# Tuning a minibinder against a DUF4232 domain

The target is a DUF4232 domain-containing protein from Streptomycetaceae, possibly just one domain of it.

Target sequence: MAEHGGEGAGDGRADDLEITAKDGTIDGDPDGTVVVELKNRGGRSCAISGYAGVDLKTNAGSLSAKRTGEQAPSAIVKAGESTFFGINYPYNKSGGSGIRVTGVLVTPPNETKTVSLPWPGAATLPVTDGSGSPVKVGPIGSAGQGG

Starting binder, 94 residues: DDEDEDRRRIRRRLRKIFRRYFKRFRRAKRKGDEGFQRFIFRKFARRFFRFIRRVADSDNRRYLRRIILRFIRAFIKRARLRAAYYRLLYRFLQ

Predicted structure:
């Protein structure tokens, strides 16, 4: 968090950010992508960098997205402008019912306040094998393939 | 020969990836959404390199290196992207 980037830049607090999610999957890709937009509704520029916390709400409990580890770019988001990050997830191709996704929780970097959003991706995920989350989150201002 | 057939097959797949991503990019550009344009371009580059890693071998490495740069440069030129997008490309090459 750039707590004080310039005189007008805030820390990207949830109160000043409008956070929305939409399907960002490109036709023909092997995995699904949800794109999260963080729009600066404040009156001044804000600095946002790093990774948001991302947790999927499911019928089997909460599933945290794993960070890709890519370098997060530094970005100033002017008033009225947006930055984006992506959530990459596998499709349930096994023929089983899988894990049902009912929503997504997004926590901007350096914030404890979480925004609950409808999940715009596929309704189910494959059952996990416990070796780690199959859902990945990319850094803010970067590509959305979870990488 | 077989090498020429493999190269044509790879090129067709790369062209397909290019067209799908460029279509989405143009939609973002028409909306004036520069942040989302950048998002799509980075996603394109990652998808492109992911495919290449799957099909690369010792026999086609030189060809693939040349064609990758050609496709990504074409994306940047057709999209009228600023020079900063070439910097993003170099990150993927490292």
């Amino acid at each position: 968090m750039a707590e004080h980037g310039g005189e007008g830049a805030g820390d990207g607090r949830a109160d000043d950010l409008e956070i929305t999610a939409k399907d960002g999957t490109i036709d023909g890709d092997p995995d699904g992508t949800v794109v999260v937009e963080l729009k600066n509704r404040g009156g001044r520029s804000c600095a946002i960098s790093g990774y948001a916390g991302v947790d999927l709400k499911t019928n089997a409990g909460s599933l945290s997205a794993k960070r890709t580890g890519e370098q997060a770019p530094s970005a100033i988001v002017k008033a009225g402008e947006s930055t984006f990050f992506g959530i990459n997830y596998p499709y349930n191709k096994s023929g089983g019912s899988g894990i049902r996704v009912t929503g997504v929780l997004v926590t901007p970097p350096n914030e404890t306040k979480t925004v609950s959003l409808p999940w715009p991706g596929a309704a189910t995920l494959p059952v996990t094998d416990g070796s780690g989350s199959p859902v990945k989150v990319g850094p803010i201002g970067s590509a959305g393939q979870g990488g | 020969d077989d090498e020429d057939e493999d190269r044509r097959r790879i090129r067709r797949r790369l062209r397909k990836i290019f067209r799908r991503y460029f279509k989405r990019f143009r939609r973002a550009k028409r909306k004036g959404d520069e942040g989302f344009q950048r998002f799509i371009f980075r996603k394109f580059a990652r998808r492109f390199f992911r495919f290449i890693r799957r099909v690369a071998d010792s026999d086609n490495r030189r060809y693939l290196r040349r064609i990758i740069l050609r496709f990504i440069r074409a994306f940047i030129k057709r999209a009228r992207l600023r020079a900063a997008y070439y910097r993003l490309l170099y990150r993927f090459l490292q």

The target's site combines a strand surface (T33, V35, F84), an acidic loop (D27, D29, D31) and a glycine-rich tail (G141 to G147). The binder meets it with helix 1 (R20, Y21, R24) and helix 2 (F36 to R50). All structures here are computed, and every statement about binding comes from a prediction rather than a measurement. Each variant is compared with the working design, the best so far.

## R20Y/R46Y/R50H

Q: What happens when three interface arginines become aromatic?

A: The swaps are predicted to destabilize the complex greatly, leaving no reliable pose. Binder R20 hydrogen-bonds to the target's D27 backbone, while R46 and R50 form salt bridges with target E70 and D31. Mostly neutral rings probably replace these poorly.

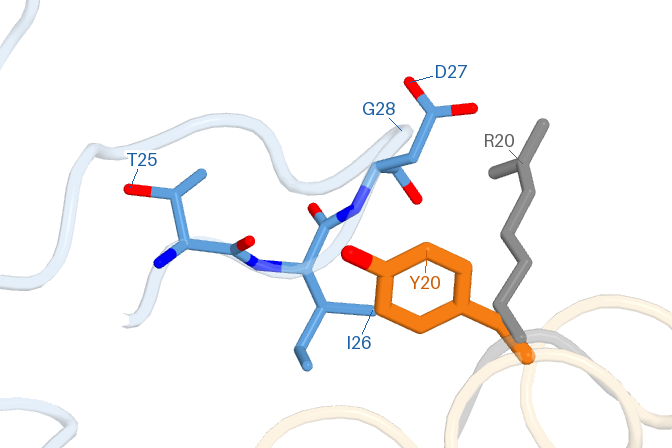
R20Y overlaid on the earlier pose near target I26 and D27, with old side chains gray, new ones orange and target residues blue. The close-ups each come from a single predicted structure, whose polar contacts are dashed; the discussion ignores those that don't recur across predictions.

## F36L/K43R/R46K/F75Y

Q: How do four conservative swaps, three in helix 2 and one in helix 3, fare?

A: This variant is predicted to bind far more weakly, and its placement is uncertain. Binder F36 rests against target K22, V35 and F84, and K43 and R46 pair with target D29 and E70. Charge is preserved, so shape may matter, but no single swap can be blamed.

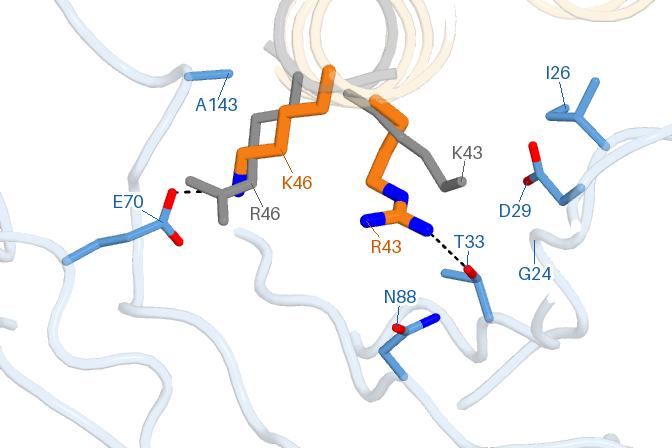
K43R and R46K near target D29, T33 and E70.

## R20N/F36N/R46S

Q: What about small polar residues at three contact points?

A: Weaker binding is predicted, with a shifted pose. Binder N20 keeps the hydrogen bond to target D27, but N36 leaves the strands for target G144 and S46 loses the E70 salt bridge. Binder F39 also slips off target V35, suggesting that lost hydrophobic contact outweighs the new contacts elsewhere.

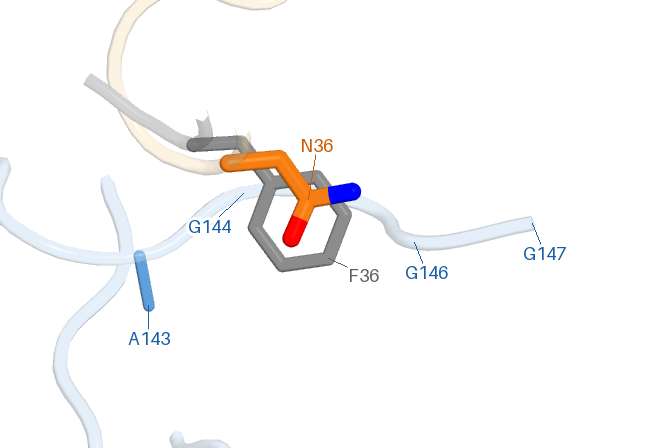
F36N near target A143 and G144, with the old binder overlaid on the new pose.

## R20H/Y21L

Q: How does the design respond to two neighboring swaps in helix 1?

A: The pair is predicted to destabilize the complex severely, and no dependable pose emerges. Binder Y21 lies against target I26 and hydrogen-bonds to D29. Leucine cannot make that bond, though histidine beside target D27 may also contribute.

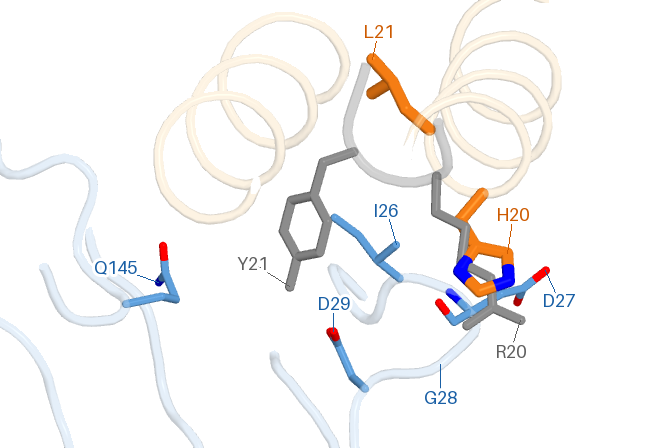
R20H and Y21L near target I26, D27 and D29.

## R20P/D33H/F39Y/R50A

Q: What follows from changing both contact helices and the loop between them?

A: Predicted binding is much weaker, with the docking unresolved. Proline may distort helix 1, alanine cannot pair with target D31, and tyrosine adds a hydroxyl where binder F39 nestles between target V35, G86 and the tail.

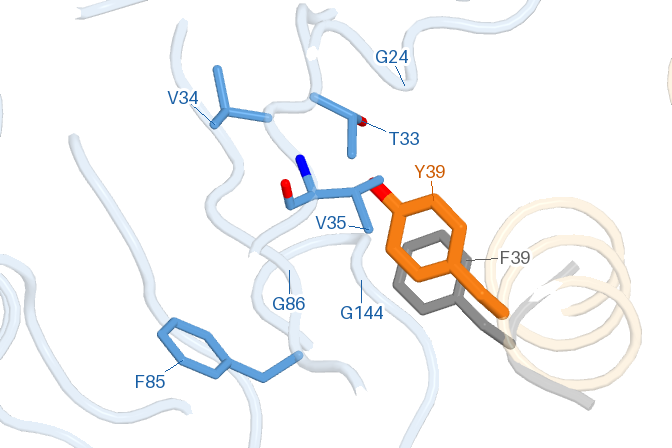
F39Y overlaid on the earlier pose near target T33, V35 and G86.

## R20L/F39M/R47K

Q: What if positions 20 and 39 take flexible hydrophobic residues and 47 takes lysine?

A: The variant is expected to bind far more weakly and cannot be placed reliably. Leucine has no side-chain donor for target D27, and methionine lacks the flat ring of binder F39. Lysine keeps the charge facing target D29, making it a less obvious suspect.

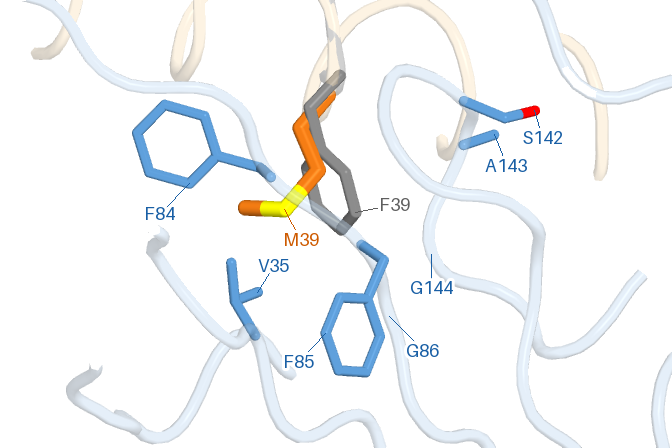
F39M overlaid on the earlier pose near target V35, G86 and A143.

## R20Q/F36L

Q: How does glutamine in helix 1 combine with leucine in helix 2?

A: Together they are predicted to destabilize the complex sharply, giving no trustworthy pose. Leucine may cover target K22, V35 and F84 less fully in this setting, or glutamine may sit poorly against target D27.

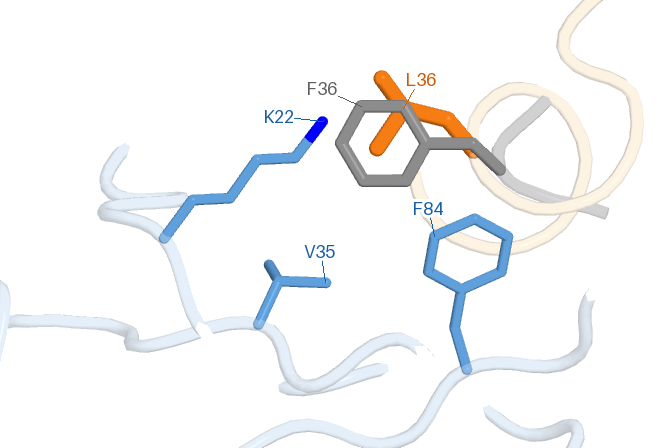
F36L overlaid on the earlier pose near target K22, V35 and F84.

## R20N/R46K

Q: What happens when two arginines become shorter polar residues?

A: This variant is predicted to bind more tightly and becomes the working design. Binder N20 keeps the hydrogen bond to the target's D27 backbone, and K46 keeps the E70 salt bridge, while binder R50 loses its bridge to target D31. The contacts do not explain the gain. Both swaps appeared earlier in weaker variants, so their partners evidently matter.

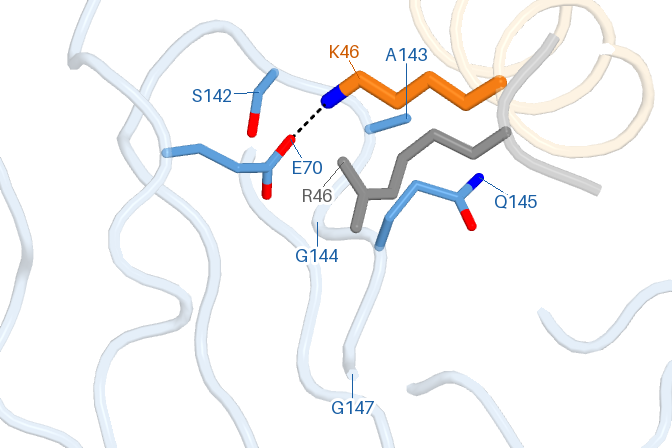
R46K near target E70 and the tail from S142 to G147.

## G35V/F36L/I67L

Q: What does rearranging the hydrophobic residues early in helix 2 do, alongside a helix 3 swap?

A: The swaps are predicted to stabilize the complex, and all three carry forward. Binder G35 only grazed target F84, whereas valine presses against both F84 and E37. Binder L36 retains contact with target V35, binder R38 and R42 settle against F84, and L67 makes no lasting contact. The added valine may compensate for the lost ring, which would fit F36L's earlier showings.

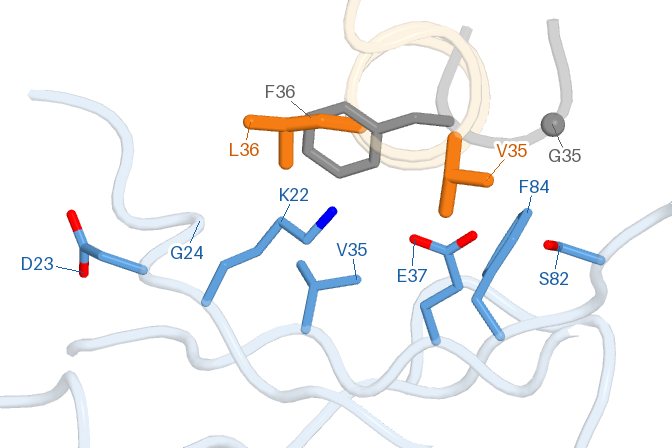
F36L and G35V near target V35, E37 and F84.

## R38W/F39I/K43A/R50T

Q: How do four uncharged replacements along helix 2 fare?

A: A large loss of binding is predicted, with no settled pose. Binder R38 hydrogen-bonds to the target's S82 backbone, F39 spans target T33, V35, F84, G86 and A143, and K43 touches target I26 and A143. Reshaping so much of this face while removing positive charge plausibly spoils the fit.

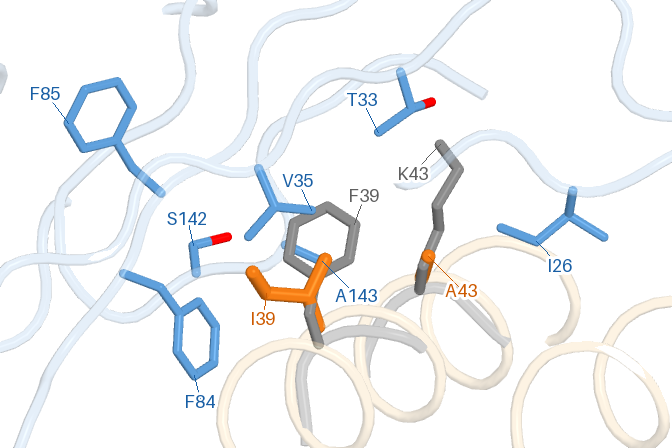
F39I and K43A overlaid on the earlier pose near target I26, V35 and A143.

## V35T/R38Y

Q: What if two binder residues beside target F84 gain hydroxyl groups?

A: They are predicted to destabilize the complex substantially. Binder T35 still touches F84 but loses target E37. Binder Y38 gives up both F84 and the S82 hydrogen bond, merely brushing target S142. Thinner coverage of the exposed F84 ring is a likely cause.

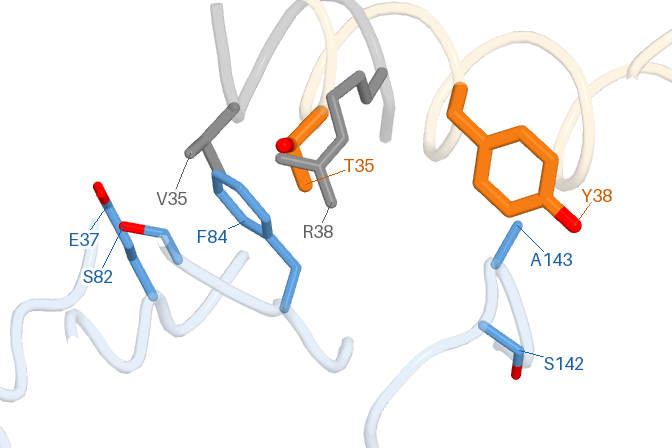
V35T and R38Y near target E37, S82 and F84.

## N20S/K46A/R47E

Q: What comes of shortening two side chains and reversing a charge?

A: The variant is predicted to bind much more weakly, its position left in doubt. Glutamate replaces binder R47's salt bridge to target D29 with probable repulsion. Alanine cannot pair with target E70, and serine may fall short of target D27.

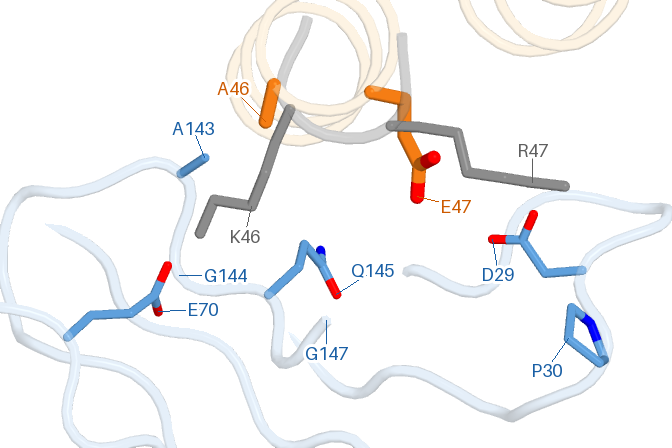
K46A and R47E near target D29 and E70.

## D6N/I17S/R42E/K43R

Q: How do two helix 1 swaps away from the interface combine with two facing the target's tail?

A: Tighter binding is predicted, making this the working design. Binder E42 hydrogen-bonds to the target's A143 backbone, where R42 had touched F84 and G141. Binder R43 hydrogen-bonds to target T33, N88 and the A143 and G144 backbones, and binder R47 gains a salt bridge to target D31. The bonds from binder R38 to target S82 and binder K46 to target E70 disappear. Arginine may fasten the tail to the strands here, although K43R is never tested alone and also appeared in a much weaker variant.

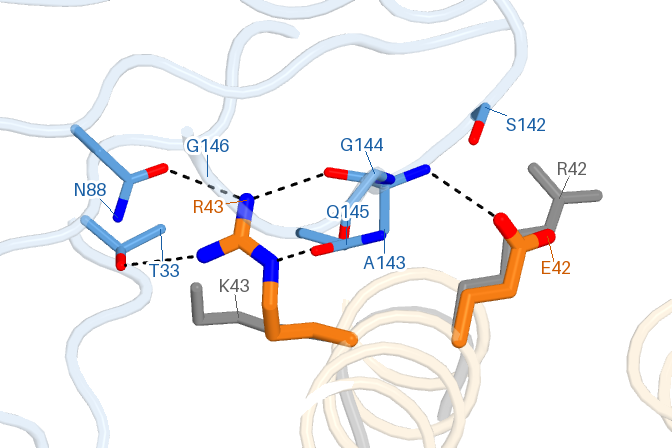
K43R and R42E near target T33, N88, A143 and G144.

## Y21F/F39L

Q: What happens when one aromatic loses its hydroxyl and another its ring?

A: These swaps are predicted to destabilize the complex heavily, and no credible pose results. Binder F21 cannot hydrogen-bond to target D29, and L39 offers less surface to target T33, V35 and G86. Either could be responsible.

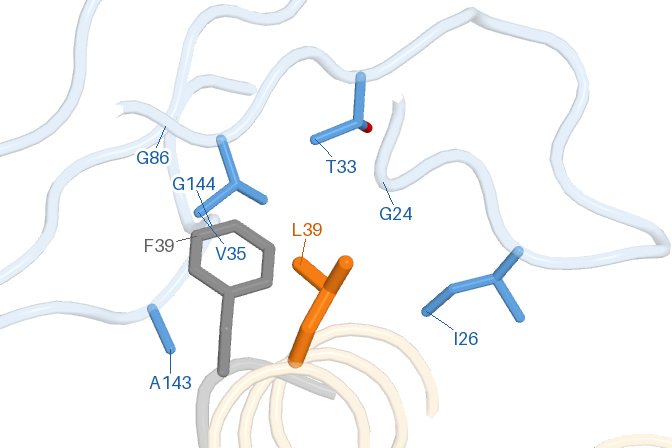
F39L near target T33, V35, G86 and A143.

## D4Y/R38K

Q: What about tyrosine near the binder's N-terminus and lysine at 38?

A: Predicted binding is essentially unchanged, so the working design stays. Binder Y4 makes no stable target contact, and K38 leans on target F84 as arginine did. A long, flexible basic side chain seems sufficient here.

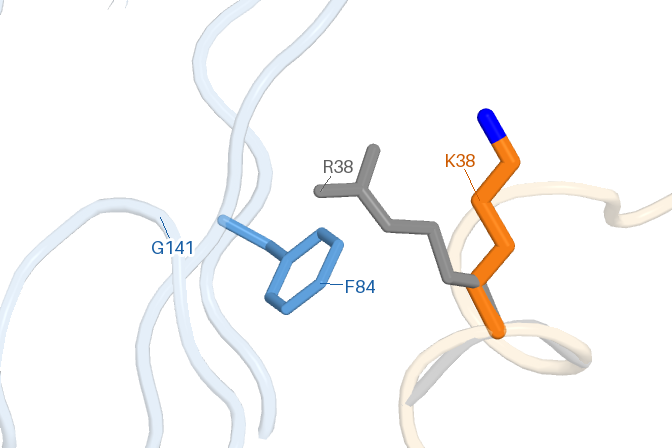
R38K near target F84 and G141.

## D33F/L36I/F39Y

Q: How does the binder respond to three swaps facing the strands?

A: It is predicted to bind far more weakly, with no clear docking position. Phenylalanine removes binder D33's salt bridge to target K22, though also its like-charge encounter with target E37. Isoleucine changes the branching against target V35, and tyrosine may crowd the space around target G86.

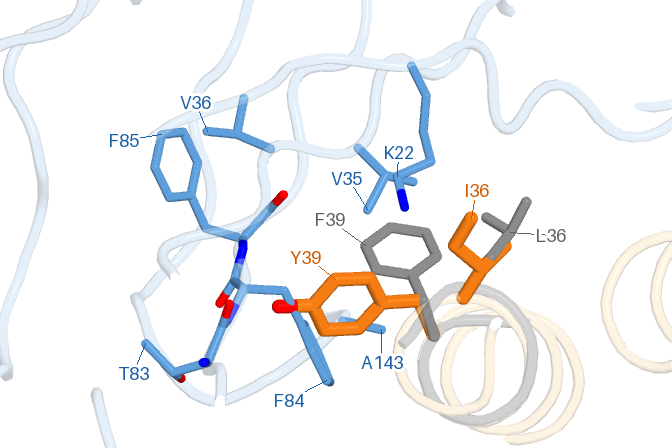
F39Y and L36I overlaid on the earlier pose near target K22, V35 and F84.

## F39V/E42H

Q: What do valine and histidine do in the middle of helix 2?

A: The prediction is a greatly destabilized complex without a convincing pose. Valine is probably too small to span the target's strands and tail as binder F39 does, and histidine may not preserve binder E42's bond to target A143.

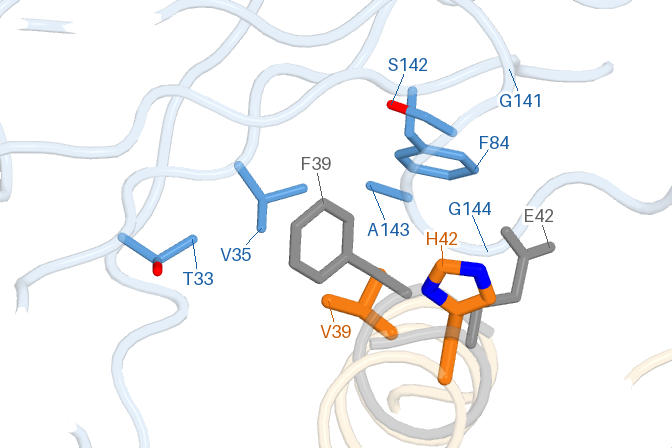
F39V and E42H near target V35, F84 and A143.

## What this target wants

The best design carries D6N/I17S/R20N/G35V/F36L/R42E/K43R/R46K/I67L and is predicted to bind far more tightly than the start, with a confidently modelled interface.

Final sequence: DDEDENRRRIRRRLRKSFRNYFKRFRRAKRKGDEVLQRFIFERFAKRFFRFIRRVADSDNRRYLRRLILRFIRAFIKRARLRAAYYRLLYRFLQ

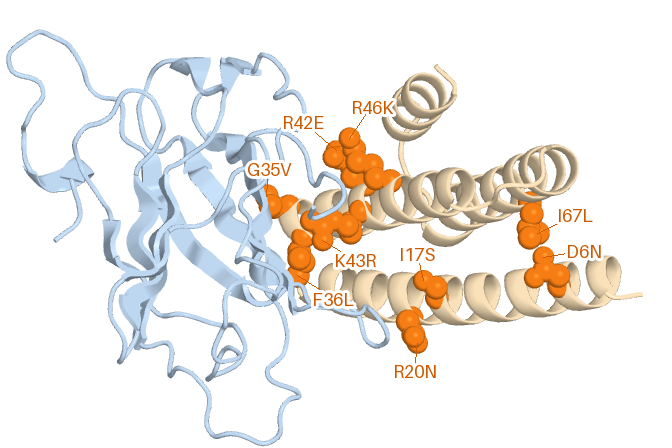
The final complex, with the target pale blue, the binder pale orange and side chains that differ from the start as orange spheres.

The predictions favor a hydrophobic center over target V35 and F84: binder F39, flanked by V35 and L36, with arginine or lysine at 38. Every variant replacing F39 is predicted to bind much more weakly, although each includes other swaps.

Around that center, they favor polar partners. Binder N20 and Y21 hydrogen-bond to the target's acidic loop, and R47 pairs with target D29 and D31. Binder E42 and R43 hold the tail's backbone, with K46 and R50 lying alongside it.

The predictions argue against a polar residue at binder position 36, removing Y21's hydroxyl, stripping the coverage of target F84, or pointing an acid at target D29. Since every variant combines swaps, these preferences are inferences that depend on the surrounding residues.